# Fitting an antibody to an acidic face of thioredoxin

A phenylalanine stands out at this site on thioredoxin, a greasy ring in an N-terminal loop crowded with acidic residues. Beside that loop runs a helical stretch that mixes polar and hydrophobic side chains. The binder is an antibody Fv.

Target sequence: MKFEQPDDIQLDGLAERLDGLEETWGNALEKNLIEMNLDPNLKHSVIFIDNLETRVFCCEECDHWRRVEIRVYNEIADRKMCEDCDENY

Starting design: VH: QVQLLESGAELARPGASVKLSCKASGYTFTYYAMQWVRQRPGQGLEWIGAIIPKIGKIRYSQKFKGKATLTADTSSSTASMQLSSLASEDSAVYYCARGYGYPDYWGQGTSVTVSS VL: DIQMTQSPSSLSASLGGKVTITCKANQDLYNNIAWYQHKPGKGPRLLIYYASKLASGISSRFSGSGSGRDYSFSISNLEPEDAATYYCLQLVSYPLTFGGGTKLEIK

Co-folded model of the target and the binder:
């Protein structure tokens, strides 16, 4: 089965599927790539991931996928997280 | 159908700047990243950087930071690269290529010659 | 940076023969490697993506295989137009890096 490179619309669709999930980064991404008939090798493709992360990210504190608009850098933990987790510091 | 048309050959003096362009057609320009690669005479291919045209996000190879400046104009579907402070080692053929993962379509190349 | 060691740097082969080119990375690529054909005066041409997948419009005489750090690319039933320089490209880490290239001559 051949997978083509996703376009911007498919990236938006993948971000929509990921937003709100409570799953580890690798498992959520691989599962949803496969369900969209996209190549799971994309989870290791640096330019693709960089582009996806303009839309969503997986919070390193709670493993919740969130929109990037609520992403913050926490100085105490020295990493990015969602606003909800940041409030616990 | 997908085409990347690069600007014409450039002859420049040391210390000058040039701006190379890459006009996309046959696809929606904002749907894909644009990458830049060069080949110096007798050398292999070198990755320079990439830009995401929709939002202007850029990544550079460390070797080309300060040398190359990537831009994209979504209204004209054109990606551009400015090379500054040209030296003889900047003489090369420069390619644009489209793709989020792997470069799939490439321009024909723009030759830049820096003469002393 | 990921180093891509491509071998051999050049080779000659006969029409109708088969050649194999290798790329070894200094870390796992998870099949995130592509292979390109490059002829003077033209842009590179994508042949193989994600280690083993044939690009659209590319002859099945081209193939790719491998995993981990070790990848191979082959051309069977060599034709005169296969004379070119071939490159691998890793897609895992910035900066993207090419192998050193393999110049193929058809004798």
């Amino acid at each position: 089965m051949k997978f083509e490179q996703p376009d911007d619309i498919q990236l938006d669709g993948l971000a929509e599927r990921l937003d709100g999930l409570e799953e580890t980064w690798g498992n959520a991404l691989e599962k949803n790539l496969i369900e969209m008939n996209l190549d799971p090798n994309l989870k290791h493709s640096v330019i693709f991931i960089d582009n996806l992360e303009t839309r969503v990210f997986c919070c390193e504190e709670c493993d919740h996928w969130r929109r990037v608009e609520i992403r913050v850098y926490n100085e105490i933990a020295d990493r990015k997280m969602c606003e909800d987790c940041d409030e616990n510091y | 159908q997908v085409q990347l048309l690069e600007s014409g050959a450039e002859l420049a003096r040391p210390g000058a700047s040039v701006k190379l362009s890459c006009k996309a057609s046959g696809y929606t320009f904002t749907y894909y990243a644009m990458q830049w690669v060069r080949q110096r005479p007798g050398q292999g291919l070198e990755w320079i950087g990439a830009i995401i045209p929709k939002i202007g996000k850029i990544r550079y190879s460390q070797k080309f930071k300060g040398k190359a400046t990537l831009t994209a104009d979504t209204s004209s579907s054109t990606a551009s690269m400015q090379l500054s402070s040209l030296a003889s080692e900047d003489s090369a053929v420069y390619y644009c290529a489209r793709g989020y993962g792997y470069p799939d379509y490439w321009g024909q190349g723009t030759s830049v010659t820096v003469s002393s | 940076d990921i180093q891509m060691t491509q071998s051999p740097s050049s080779l000659s082969a006969s029409l109708g023969g088969k050649v194999t080119i290798t790329c070894k990375a200094n870390q796992d690529l998870y099949n995130n490697i592509a292979w390109y054909q490059h002829k003077p005066g033209k842009g590179p041409r994508l042949l193989i993506y994600y280690a083993s997948k044939l690009a659209s419009g590319i002859s099945s005489r081209f193939s790719g295989s491998g995993s981990g750090r070790d990848y191979s690319f082959s051309i069977s039933n060599l034709e005169p137009e296969d004379a070119a320089t071939y490159y691998c490209l890793q897609l895992v880490s910035y900066p993207l890096t090419f192998g050193g290239g393999t110049k193929l001559e058809i004798k």

Every structure here is a model, and every statement about binding comes from a computed assessment of the interface, not a measurement. Numbering runs sequentially along each chain, without an antibody numbering scheme. Binder residues are marked VH or VL, and unmarked residues are the target's. Each trial starts from the best design so far and is compared with it.

## CDR-H1 and the VL contacts

Q: VH Tyr32 rests against the target's Asp7. Would you keep VH Y32R or drop it?

A: Drop it; predicted binding suffers. The arginine forms a salt bridge with Asp8, but neighbouring VH Tyr31 loses its backbone hydrogen bond to Asp8 and its packing on Asp7 and Ile9. The new charge pair probably cannot pay for that disturbance.

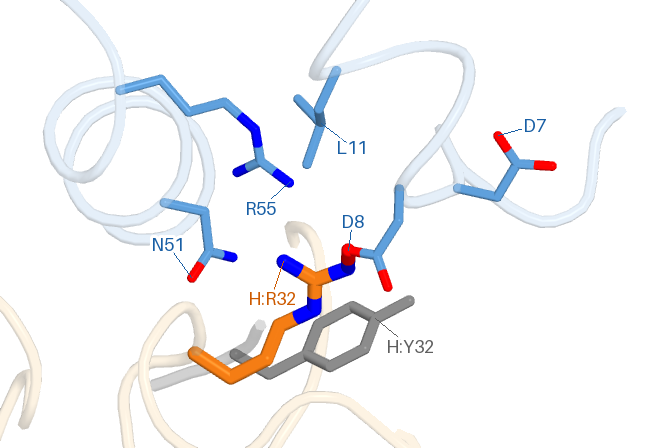
VH Y32R near Asp7, Asp8 and Arg55, with the old binder laid onto the new pose, the old side chain gray, the new one orange and target residues blue. Throughout, dashed lines are the polar contacts of just the one model drawn; the text goes by what most predictions agree on, which may be fewer bonds.

Q: VH Ala50 grazes Ile47, framework residue VL Tyr49 hydrogen-bonds to the Phe3 backbone, and VL Leu91 makes a backbone-to-backbone hydrogen bond with Val46. Is VH A50Y + VL Y49D + VL L91A predicted to strengthen or weaken binding?

A: It is predicted to weaken it greatly, and the model finds no reliable binding position. Added bulk, a negative charge near an acidic loop and a shortened leucine are all plausible causes, but they cannot be separated here.

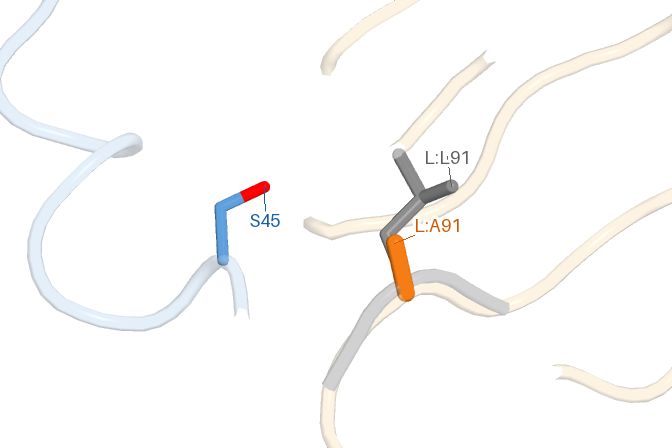
VL L91A near Ser45, with the variant laid onto the earlier design's pose.

Q: VH Tyr32 still lies on Asp7, and VL Lys53 forms a salt bridge with Asp39. True or false: VH Y32N + VL K53N would cost the binder some of its binding.

A: False; predicted binding increases, and both substitutions are carried forward. The pose shifts. VH Asn32 hydrogen-bonds to Asp8 and Arg55 and packs against Asn51, while VL Asn53 has no stable partner. A compact amide can both donate and accept hydrogen bonds, which may suit these mixed charges, though the gain belongs to the pair of substitutions.

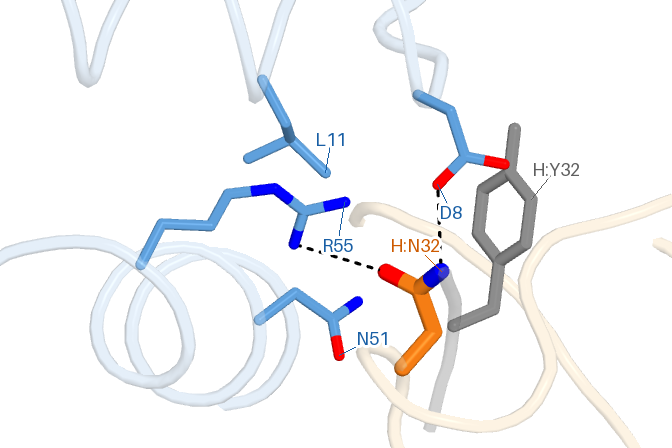
VH Y32N among Asp8, Asn51 and Arg55, with the old binder laid onto the new pose.

Q: VL Leu91, in CDR-L3, meets Val46 backbone to backbone. What's the verdict on VL L91I?

A: Very unfavourable, with far weaker predicted binding and no dependable pose. Isoleucine only moves leucine's branch closer to the backbone. Since the variant carrying alanine here also lost its pose, leucine's particular shape may be what seats this loop against the target.

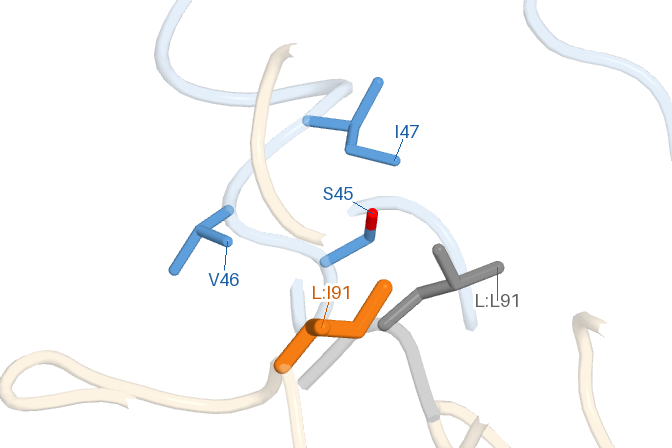
VL L91I beside Ser45, Val46 and Ile47.

## CDR-H2, CDR-H3 and CDR-L1

Q: VH Lys57 now only brushes Asp50, while the backbones of VH Gly99 and VH Gly101 hydrogen-bond to Asn51 and Ser45, respectively. Would you keep VH K57Q + G99A + G101K or drop it?

A: Keep it; modelled binding improves, and this becomes the best design so far. VH Lys101 packs on Gln5 and bonds to it through its backbone. VH Gln57 lies at the fringe near Glu53 and Lys80, and VH Ala99 lightly touches Ile47 and Asn51. Replacing glycines may steady CDR-H3, and lysine suits an acidic neighbourhood, but no substitution is isolated.

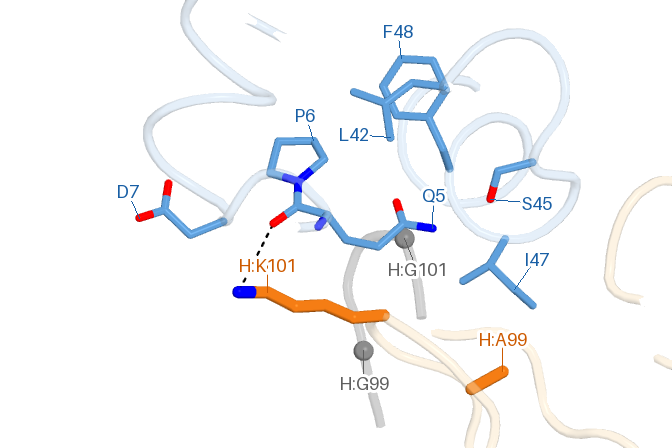
VH G101K and G99A with Gln5, Asp7, Ser45 and Ile47.

Q: VH Ile52 packs against Asp50. Is VH I52V predicted to strengthen or weaken binding?

A: Neither; predicted binding stays about the same, and isoleucine remains. Valine also reaches Asp50, so the extra methyl group seems dispensable.

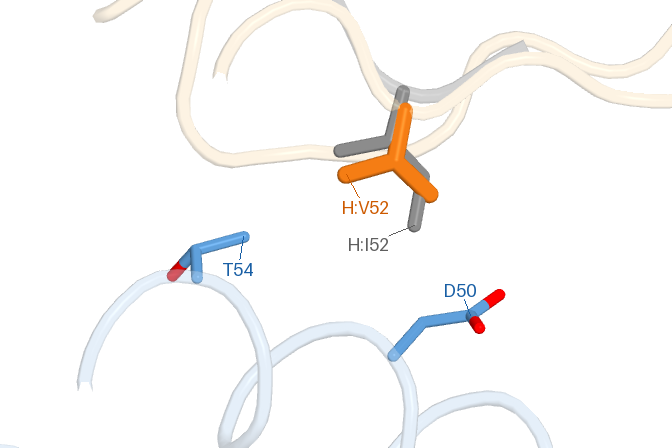
VH I52V beside Asp50 and Thr54.

Q: VL Asn32 hydrogen-bonds to the His44 backbone and leans on Ser45. True or false: VL N32D would cost some binding.

A: False; predicted binding is retained, though with no gain the substitution is left behind. Aspartate cannot donate a hydrogen bond as the amide does, but it forms one with Ser45, which may be an even trade.

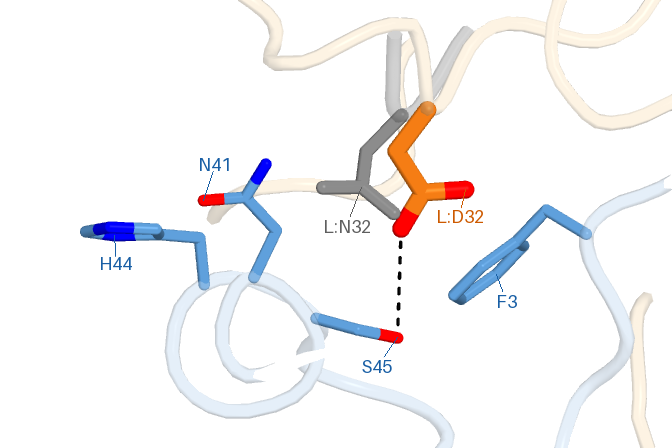
VL N32D near His44 and Ser45.

Q: VH Tyr102 makes only glancing contact with Ile47. What's the verdict on VH Y102A?

A: Favourable: computed binding improves, and the alanine is carried forward. It too merely brushes Ile47, so the gains appear elsewhere. VH Lys101 forms a salt bridge with Glu4, VH Tyr100 packs on Asp7, and VH Asn32 hydrogen-bonds to Asn51, although VH Lys54 loses its bond to the Thr54 backbone. Removing an underused ring probably lets CDR-H3 settle against the acidic loop.

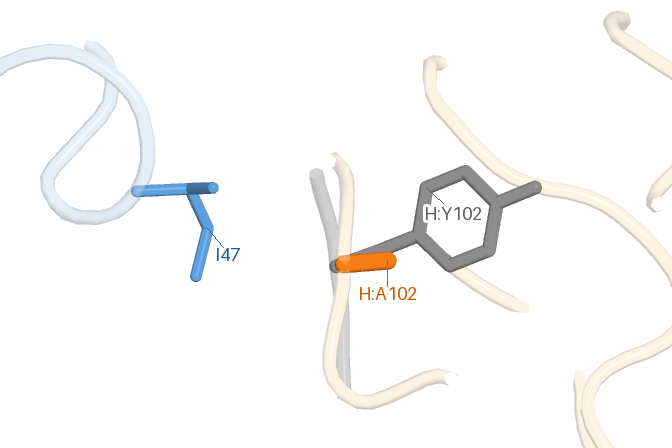
VH Y102A next to Ile47.

Q: VL Asn32 still bonds to the His44 backbone and touches Ser45. Would you keep VL N32V or drop it?

A: Either way; predicted binding hardly shifts, so asparagine stays. Valine gives up the hydrogen bond but packs on Phe3, His44 and Ser45. With aspartate tolerated too, this position seems to accept small side chains of quite different chemistry.

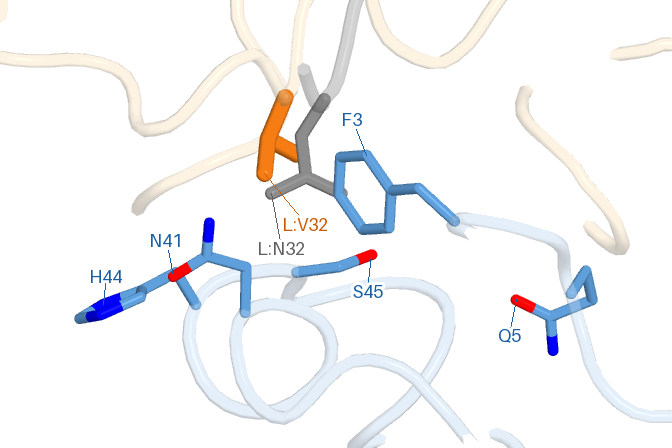
VL N32V among Phe3, His44 and Ser45.

## Around the acidic loop and the helix

Q: VL Tyr49 now packs on Glu4 and hydrogen-bonds to it, while VL Leu96 scarcely reaches Val46. Is VL Y49W + L96F predicted to strengthen or weaken binding?

A: It is predicted to weaken it. VL Trp49 lies on Phe3 and Gln5 instead of Glu4, and VL Phe96 packs on Val46. Meanwhile VH Tyr100 and VH Lys101 both lose contact with Asp7. The larger rings may nudge CDR-H3 out of place, and either could be responsible.

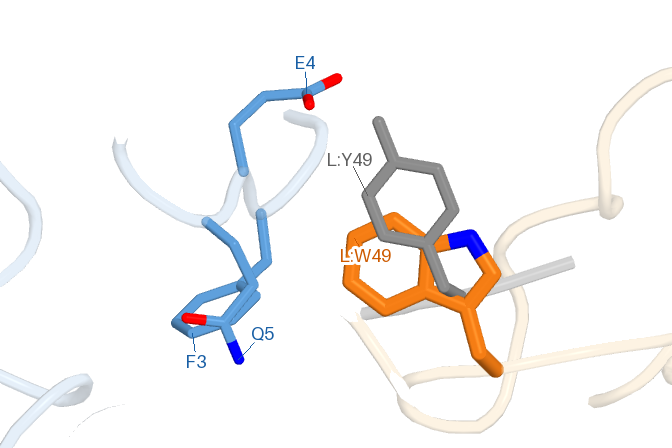
VL Y49W beside Phe3, Glu4 and Gln5.

Q: VH Tyr100 packs on Asp7 and Asp8, hydrogen-bonds to the Asp8 backbone, and uses its own backbone to bond with Asn51. True or false: VH Y100F would cost some binding.

A: False; modelled binding holds about level, and tyrosine stays. Phenylalanine loses the Asp8 contacts but preserves those with Asp7 and Asn51. The hydroxyl therefore appears to contribute little.

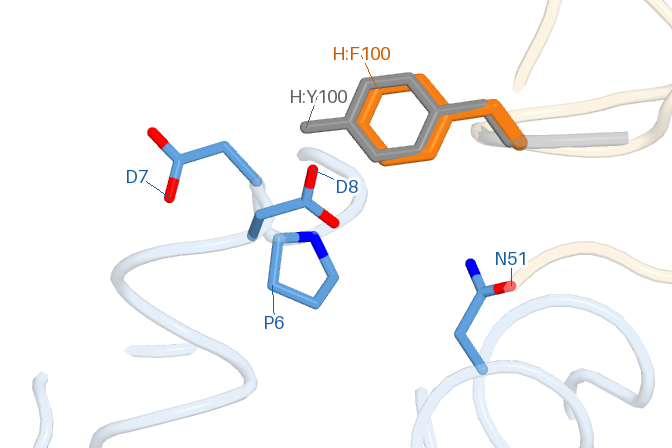
VH Y100F with Asp7, Asp8 and Asn51.

Q: VL Tyr94 lies against Val46 and Asp50 and hydrogen-bonds to the latter. What's the verdict on VL Y94L?

A: Neutral. Predicted binding is essentially unchanged, and the substitution is not adopted. Leucine still covers Val46 but loses Asp50, suggesting that hydrophobic contact is enough here. A hydrogen bond that must compete with water often adds little.

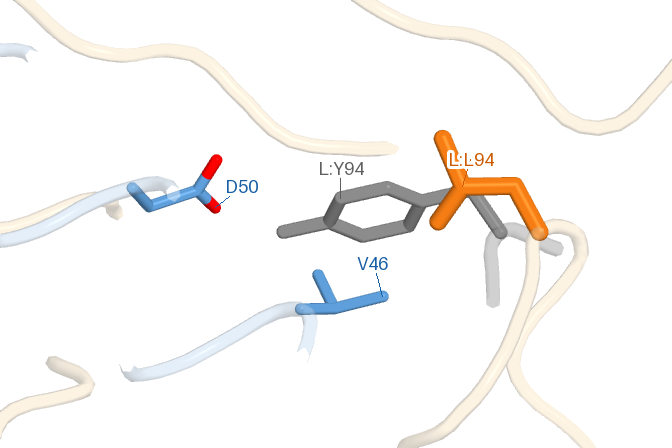
VL Y94L near Val46 and Asp50.

Q: VH Asn32 hydrogen-bonds to Asn51, VH Gln57 skims Asp50 and Arg71, and VH Lys101 pairs with Glu4 while lying along Gln5 and Asp7. Would you keep VH N32Y + Q57E + K101G or drop it?

A: Drop it; binding is expected to suffer. VH Glu57 gains a salt bridge with Arg71, VH Tyr32 bonds to Asp8, and VH Gly101 makes just a backbone bond to Gln5. The Glu4 salt bridge is gone, and VH Tyr100 loses its hold on Asp8 and Asn51. Undoing the asparagine and lysine plausibly outweighs the new charge pair, although the blame cannot be divided.

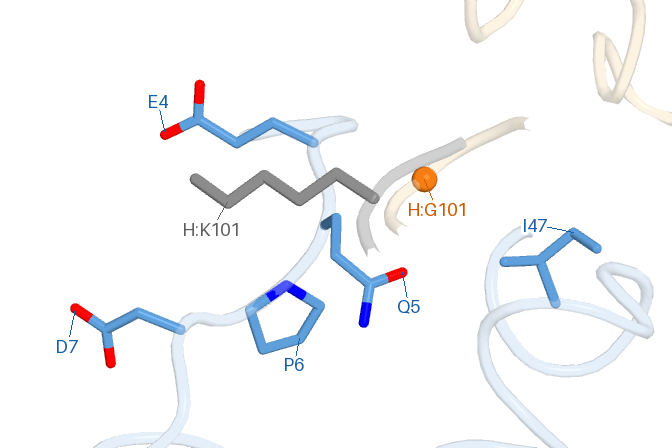
VH K101G near Glu4, Gln5 and Asp7.

Q: VH Ile52 rests on Asp50. VL Tyr50 packs against Phe3, Glu4, Asp39 and Leu42 and hydrogen-bonds to Asp39. Is VH I52V + VL Y50R predicted to strengthen or weaken binding?

A: Neither; the prediction stays about level, and neither substitution is kept. VH Val52 holds the Asp50 contact. VL Arg50 forms a salt bridge with Asp39, bonds to the Phe3 backbone and packs on Phe3, Gln5 and Leu42. Arginine's long stem and polar tip seem able to do both of tyrosine's jobs.

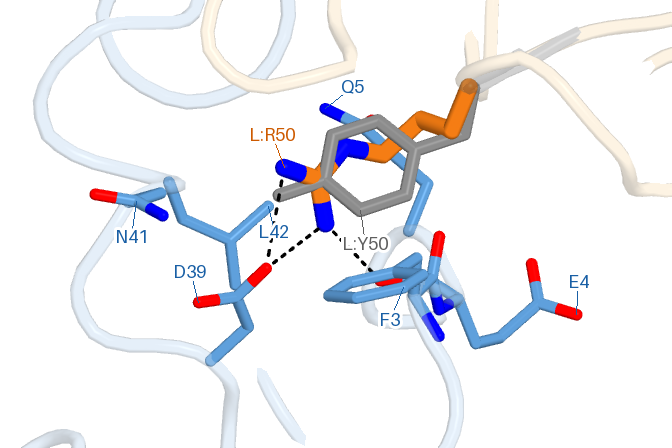
VL Y50R among Phe3, Gln5, Asp39 and Leu42.

Q: VH Ile52 touches Asp50, VH Lys101 engages Glu4, Gln5 and Asp7, and VL Asn32 meets His44 and Ser45. True or false: VH I52V + VH K101F + VL N32V would cost some binding.

A: True, the model predicts a loss. VH Phe101 packs on Gln5 and Pro6 and bonds to Ser45 through its backbone, but cannot pair with Glu4. VH Val52 only skims Asp50 and Thr54, while VL Val32 packs on Asn41, His44 and Ser45. Each valine was neutral alone, which casts suspicion on the phenylalanine, though substitutions can interact.

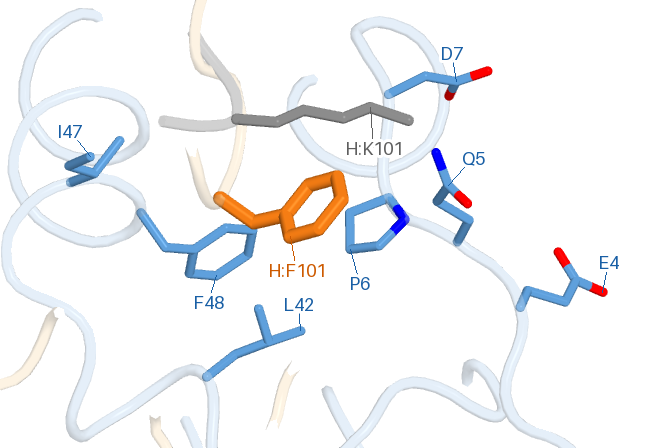
VH K101F with Glu4, Gln5, Pro6 and Asp7.

Q: VL Tyr49 has both a hydrogen bond and packing contact with Glu4. What's the verdict on VL Y49R?

A: Neutral, with predicted binding much as before, so tyrosine remains. The arginine packs on Glu4 and forms a salt bridge with it, but VH Lys101 loses its own. The binder seems to have moved a charge pair without adding one.

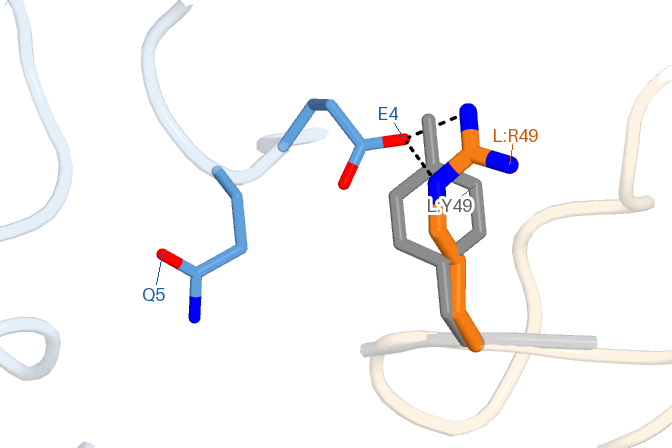
VL Y49R beside Glu4 and Gln5.

Q: VH Lys101 forms its salt bridge with Glu4 and packs along Gln5 and Asp7. Would you keep VH K101F on its own or drop it?

A: Drop it; predicted binding falls. The ring packs only on Gln5, and neighbouring VH Tyr100 loses its Asp7 packing and its bond to the Asp8 backbone. This isolates the position: lysine is favoured over phenylalanine, probably because a flexible, positive side chain complements the acidic loop. That also fits the decline in the variant carrying glycine here.

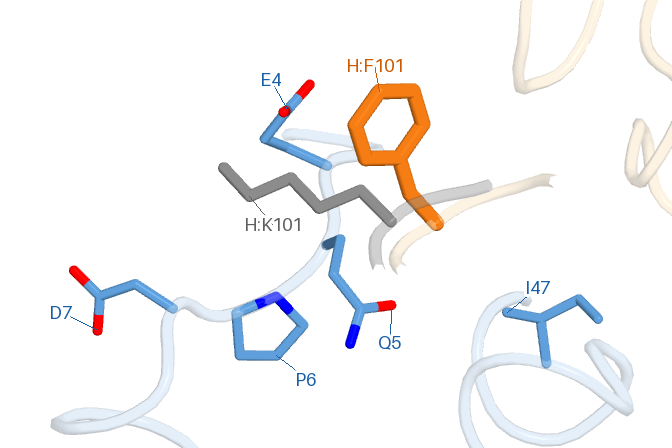
VH K101F near Glu4, Gln5 and Asp7.

Q: VH Ile52 sits against Asp50. Is VH I52Y predicted to strengthen or weaken binding?

A: It is predicted to weaken it, so isoleucine stays. Tyrosine hydrogen-bonds to the side chain and backbone of Asp50 and packs on Asp50 and Thr54, while VH Ile55 loses contact with Arg71. The added contacts do not explain the decline. Since valine is tolerated, the ring may simply be too bulky.

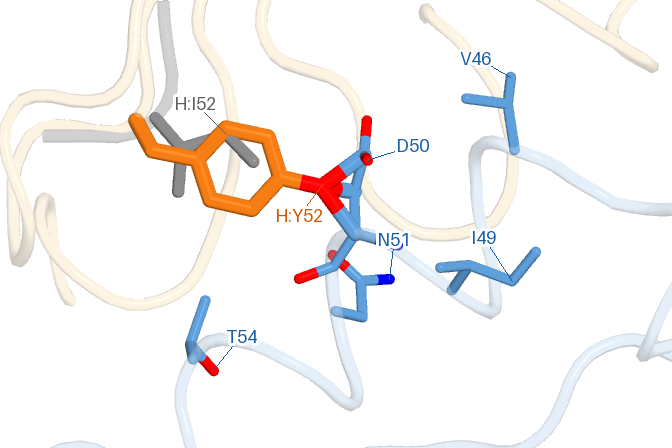
VH I52Y with Asp50, Asn51 and Thr54.

## The whole interface

The best design overall is the one reached with VH Y102A. It carries VH Y32N + K57Q + G99A + G101K + Y102A and VL K53N. Its modelled interface is confident, and it is predicted to bind far better than the starting design.

Final design: VH: QVQLLESGAELARPGASVKLSCKASGYTFTYNAMQWVRQRPGQGLEWIGAIIPKIGQIRYSQKFKGKATLTADTSSSTASMQLSSLASEDSAVYYCARAYKAPDYWGQGTSVTVSS VL: DIQMTQSPSSLSASLGGKVTITCKANQDLYNNIAWYQHKPGKGPRLLIYYASNLASGISSRFSGSGSGRDYSFSISNLEPEDAATYYCLQLVSYPLTFGGGTKLEIK

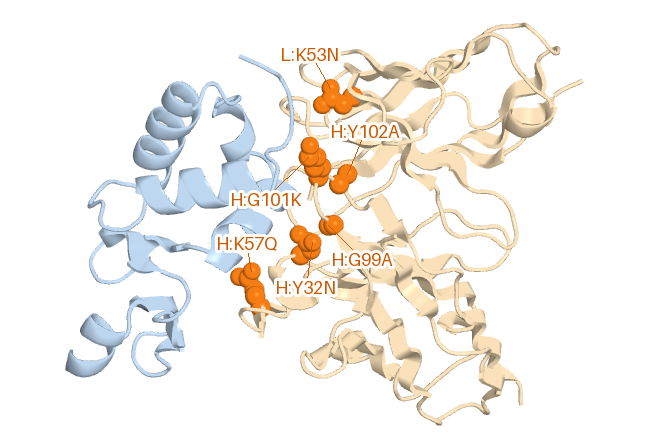
The whole final complex, with the target pale blue, the binder pale orange and side chains that differ from the start shown as orange spheres.

At the acidic loop, the predictions favour lysine at VH 101 to meet Glu4, an aromatic ring at VH 100 against Asp7, and a small residue at VH 102. Tyrosines at VL 49 and VL 50 cover Glu4 and the patch formed by Phe3, Asp39 and Leu42, with arginine tolerated at either. VL Asn53, in the final model, hydrogen-bonds to Glu4 and the Phe3 backbone.

Along the helical stretch, they favour leucine at VL 91 against Val46 and Ile47, and a compact aliphatic residue at VH 52 against Asp50. Asparagine at VH 32, facing Asn51, is part of the favoured combination, though it is never tested alone. VL 32 accepts small polar or hydrophobic side chains, and VL 94 accepts tyrosine or leucine over Val46.

The predictions argue against reshaping VL Leu91, removing the positive charge at VH 101, placing arginine at VH 32, adding a ring at VH 52, or enlarging VL 49 and VL 96 together. On this target, a new salt bridge or hydrogen bond is no assurance of better predicted binding, so judge each one by what its neighbours lose.